Client: The target is signal peptidase I from Herbaspirillum huttiense.

Target sequence: MYLVKIDNSFRPQRGEVVAFKAPHGLMLPQFDGKIIAKLVAGVPGDRVLIKNDRAYVNGQFIGELILNGKLGKSPGAFDRDEIVPEGKLFVIGTLPRSYDGRYWGFLNQDVLIGHVTPLL

Starting minibinder sequence: DAPSNEIYAIYDPNGDLLAIISGISPDEATAWIKIPGTNRFRRVIVPLDDDPKVDTDKLTVDQLAEYAARKVLRIIAQ

Consultant: Every complex discussed here is a computed model, and every binding outcome is a prediction drawn from it rather than a measurement.

Client: What does the binder mutation I75L do?

Consultant: It is predicted to be harmless, with no gain either. Position 75 lies in the binder's helix, and neither isoleucine nor leucine keeps contact with the target there. Elsewhere, binder D16 settles against target K34, to no evident benefit. The starting design remains the template, the best design so far and the one each new candidate is made from.

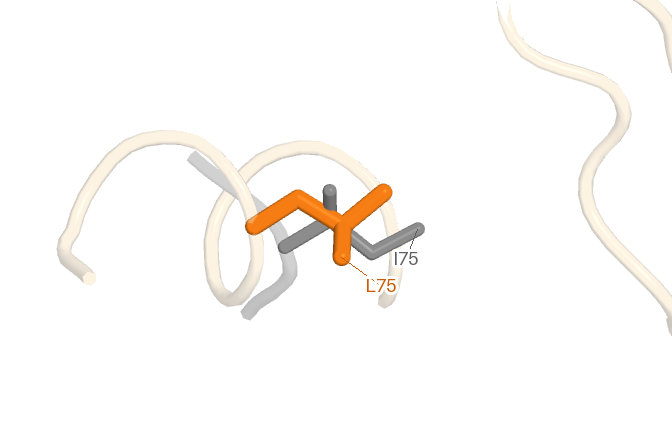
Binder mutation I75L, with no target residue near enough to draw; close-ups show the old side chain in gray, the new one in orange and any target residues in blue. These views use one predicted model apiece and draw its polar contacts as dashes; only those that persist from model to model count as bonds in the text.

Client: What about Y11V, in the binder's first strand?

Consultant: Computed binding goes up. Binder Y11 makes a backbone hydrogen bond with target Y2 and lies against target Y2, V4, I35 and I113. Valine keeps the hydrogen bond but packs only against I35, and binder R70 loses its hydrogen bond to the backbone of target L119. The contacts alone don't explain the gain. Plausibly, a compact, beta-branched residue favors the strand conformation and fits this hydrophobic surface more easily than a ring. This candidate becomes the template.

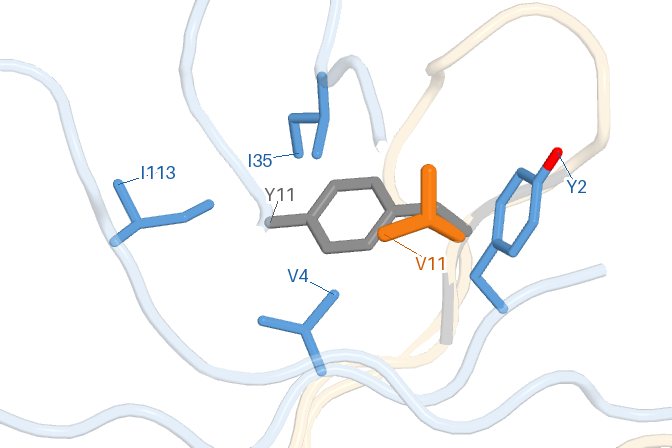
Binder mutation Y11V beside target Y2, V4, I35 and I113.

Client: How does R70V in the helix fare?

Consultant: Computed binding is essentially unchanged. In the template, binder R70 only grazes target L119 and L120, so there seems little to lose when valine drops out of contact. Binder A69 also comes away from target L3. The template keeps its arginine.

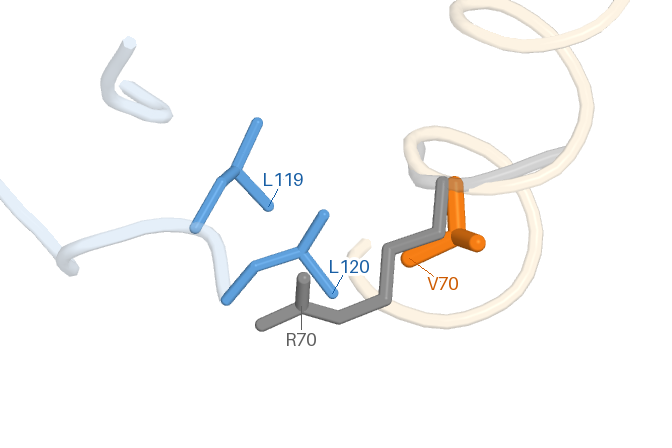
Binder mutation R70V with target L119 and L120.

Client: And A9L, back in the first strand?

Consultant: This candidate is predicted to bind more tightly. Binder A9 offers just a backbone hydrogen bond to target V4. Leucine preserves it and reaches the side chains of target V4 and I6, although binder A69 loses touch with target L3. Covering those nonpolar side chains is the likely source of the gain. The template now carries L9 along with V11.

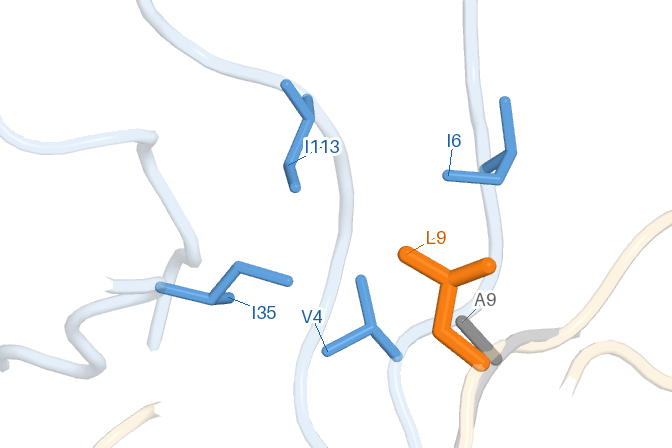
Binder mutation A9L among target V4, I6, I35 and I113.

Client: What happens with Y8F, S22T and E28R together?

Consultant: The combination outperforms the template in silico. In the binder's first strand, F8 rests against target L3 and K5 just as tyrosine does, so the hydroxyl appears dispensable. Binder positions 22 and 28, in the second and third strands, have no lasting target contact before or after. The contacts show no clear cause, and no single mutation can take the credit. All three pass into the template.

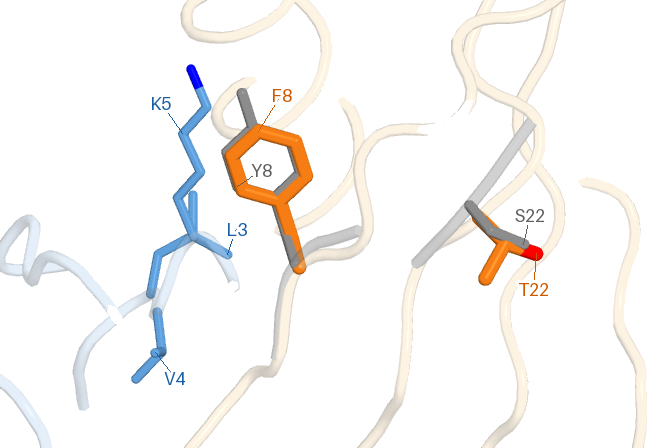
Binder mutations Y8F and S22T, with target L3, V4 and K5.

Client: What does V11F do?

Consultant: Computed binding goes down sharply. In this template, binder V11 has its backbone hydrogen bond to target Y2 and touches target Y2 and I35. Phenylalanine retains all of that and adds target V4, but binder L9 loses its own packing against V4. Other contacts appear: binder E6 forms a salt bridge with target K5, and binder A69 and L73 meet target L3 and L119, respectively. Since valine also beats tyrosine here, I infer that an aromatic ring crowds the paired strands, a cost that extra contacts don't repay. V11 stays.

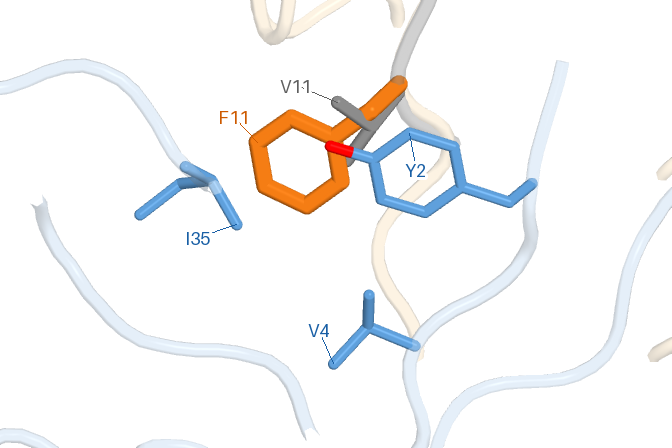
Binder mutation V11F next to target Y2, V4 and I35.

Client: How about a candidate with V11Y, R70E and L73F?

Consultant: It underperforms by a wide margin in silico. In the template, binder V11 engages target Y2 and I35, while on the helix R70 hydrogen bonds to the backbone of target L120 and L73 touches target M1. The candidate cannot be placed reliably on the target, so its contacts are unknown. The ring at position 11 is a reasonable suspect, but the charge reversal at 70 or the added bulk at 73 could contribute. None of these is kept.

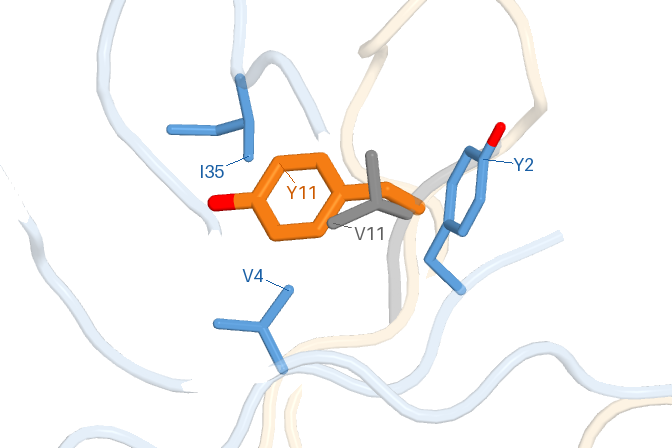
Binder mutation V11Y with target Y2, V4 and I35.

Client: What comes of D1Q, F8Y and L9A?

Consultant: That candidate is predicted to bind more weakly. Binder position 1, in the terminal loop, stays out of the interface, and either ring at position 8 lies against target L3 and K5. Binder A9 holds the backbone hydrogen bond to target V4 but gives up the packing against V4 and I6. That probably explains much of the loss, given the earlier result for A9L alone. The template is unchanged.

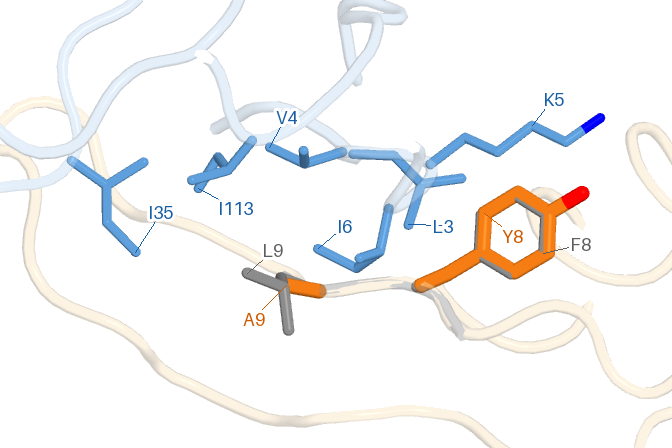
Binder mutations L9A and F8Y, with target L3, V4, K5, I6, I35 and I113.

Client: And I20E with P52D?

Consultant: The pair is predicted to be helpful. Binder position 20 is in the second strand and 52 is in a loop, and neither has a persistent target contact in either form, so the contacts don't account for it. Both mutations add negative charge, which might suit a site containing target K5 and K34, but that is conjecture. Both join the template.

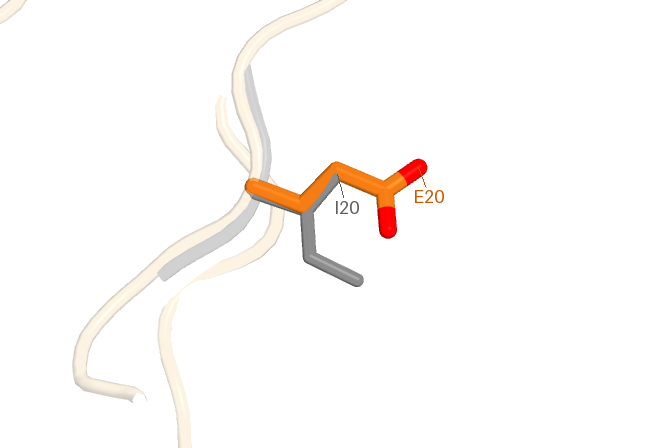
Binder mutation I20E, with no target residue close enough to be shown.

Client: What is the effect of A65M in the helix?

Consultant: It is predicted to be very harmful. Binder A65 only brushes target L3, and methionine does no more. Binder D62 stops packing against target K5, while binder L17 and A69 pick up target I35 and L3, respectively. The longer side chain may lack room and shift how the helix sits. The template retains alanine.

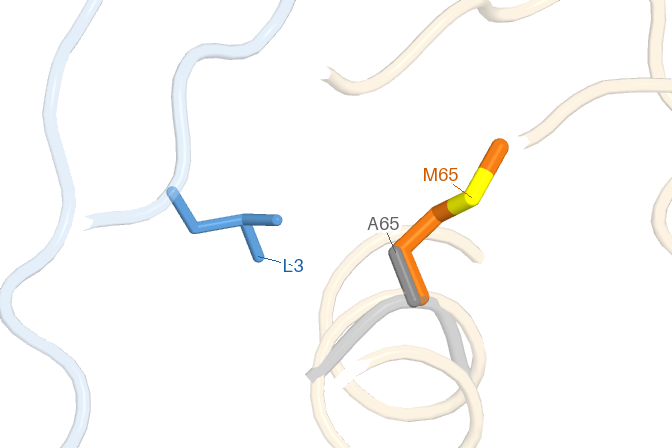
Binder mutation A65M near target L3.

Client: What about D62E and R70L, both in the helix?

Consultant: Computed binding holds about level. Binder D62 packs against target K5 and forms a salt bridge with it, and glutamate keeps only the bridge. Binder L70 rests on target L120, where arginine just skims L119 and L120. These differences may be minor or may cancel, and the template stays as it is.

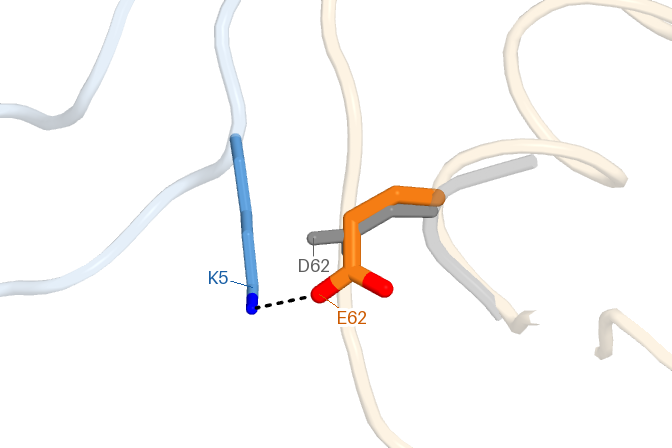
Binder mutation D62E with target K5.

Client: How does A65R do?

Consultant: The candidate is predicted to bind far more weakly. In place of alanine's light touch on target L3, arginine puts a positive charge near target K5. Binder D62 loses both its salt bridge and its packing with K5, and binder D16 no longer packs against target K34. New contacts from binder E6, A69 and R70 to target K5, L3 and L120, respectively, don't compensate. Repulsion probably contributes, but uncharged methionine also fares badly, so size is the simpler shared explanation. A65 stays.

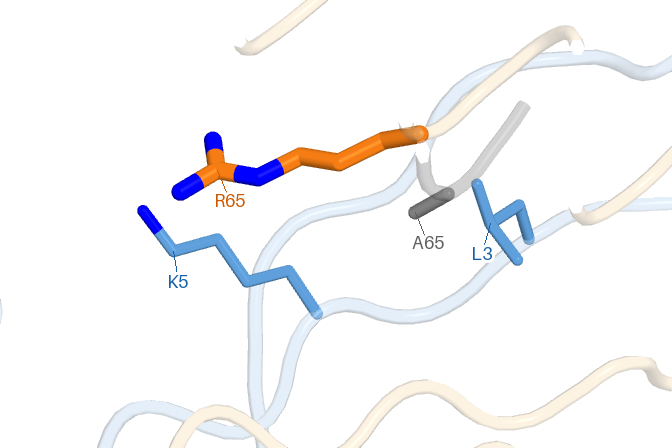
Binder mutation A65R alongside target L3 and K5.

Client: What does L9W do in the first strand?

Consultant: It performs on a par with the template in silico. The backbone hydrogen bond to target V4 and the contact with target I6 persist, while tryptophan trades packing against V4 for target I35 and I113. Binder position 9 seems to have room for different ways of covering this hydrophobic patch. Leucine is retained.

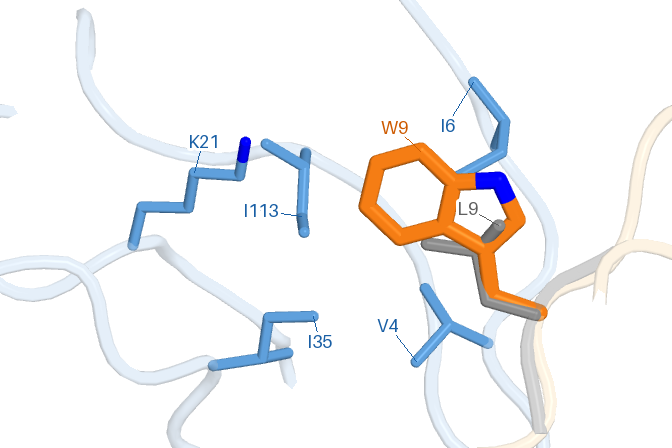
Binder mutation L9W among target V4, I6, K21, I35 and I113.

Client: And A69V in the helix?

Consultant: Computed binding goes down. Binder A69 sits against target L119, whereas valine meets target L3 instead. Binder D62 loses its packing and salt bridge with target K5, although binder E6 gains a bridge to that lysine. As at position 65, extra bulk may displace the helix, and valine is also a poorer helix former than alanine. The mutation is not carried forward.

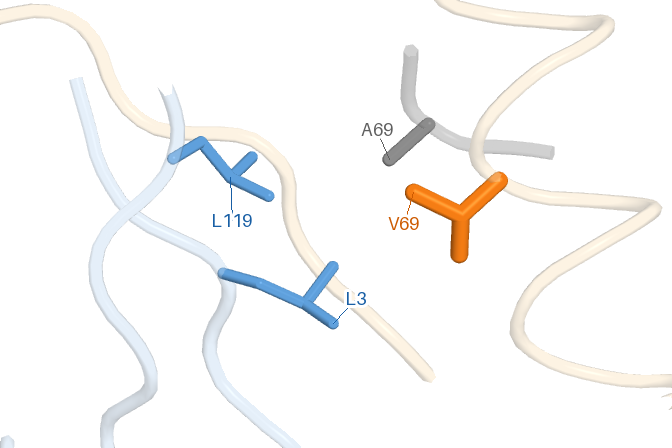
Binder mutation A69V with target L3 and L119.

Client: What about P13S, in the loop after the first strand?

Consultant: It is predicted to be harmless. Binder P13 leans on target M1, serine hardly reaches it, and binder I10 loses contact with M1 too. This suggests that those particular contacts contribute little. With nothing gained, the template keeps proline.

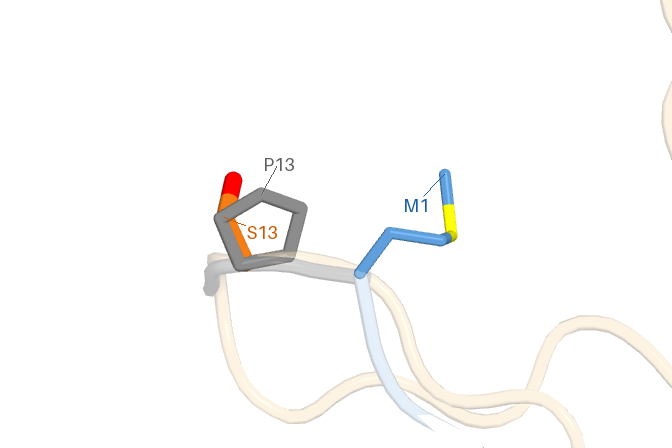
Binder mutation P13S beside target M1.

Client: And G15Q, in the same loop?

Consultant: Computed binding stays about the same. Glutamine preserves glycine's backbone hydrogen bond with target I35 and adds packing against target K34. Binder N14 gains a backbone hydrogen bond to K34, while binder I10 parts from target M1. The loop appears to accept a side chain here without profiting from it, so G15 remains.

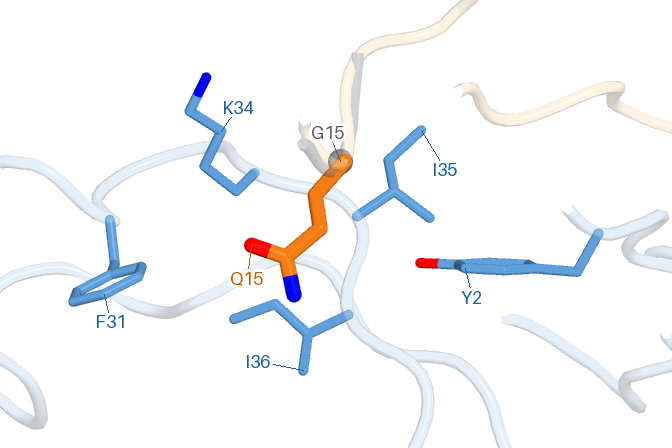
Binder mutation G15Q with target Y2, F31, K34, I35 and I36.

Client: Which design is best overall?

Consultant: It is the template carrying Y8F, A9L, Y11V, I20E, S22T, E28R and P52D. It far outperforms the starting design in silico, and its interface is modeled with confidence.

Final sequence: DAPSNEIFLIVDPNGDLLAEITGISPDRATAWIKIPGTNRFRRVIVPLDDDDKVDTDKLTVDQLAEYAARKVLRIIAQ

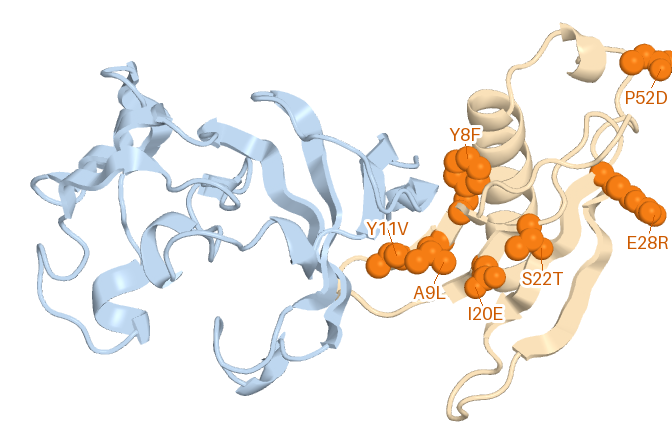
The whole final complex, with the target in pale blue, the binder in pale orange and the side chains that differ from the start as orange spheres.

Client: So what does this target want from a binder?

Consultant: The predictions favor a strand that pairs with the target's own, through backbone hydrogen bonds from binder positions 7, 9 and 11 to target I6, V4 and Y2. Position 9 does best with a substantial hydrophobic side chain, leucine or tryptophan, while position 11 does best with compact valine. Binder I7 covers target I6, and an aromatic ring at position 8 lies across target L3 and K5. In the following loop, binder position 15 hydrogen bonds to the backbone of target I35, and D16 forms a salt bridge with target K34, though neither I7 nor D16 is tested by mutation.

On the binder's helix, the favored designs have an acidic residue at 62 facing target K5, alanines at 65 and 69, and L73 against target M1 and L120. Binder positions 13, 15, 70 and 75 tolerate at least some substitution. The predictions argue against an aromatic ring at 11, alanine at 9, added bulk at 65 or 69, and probably a positive charge beside target K5.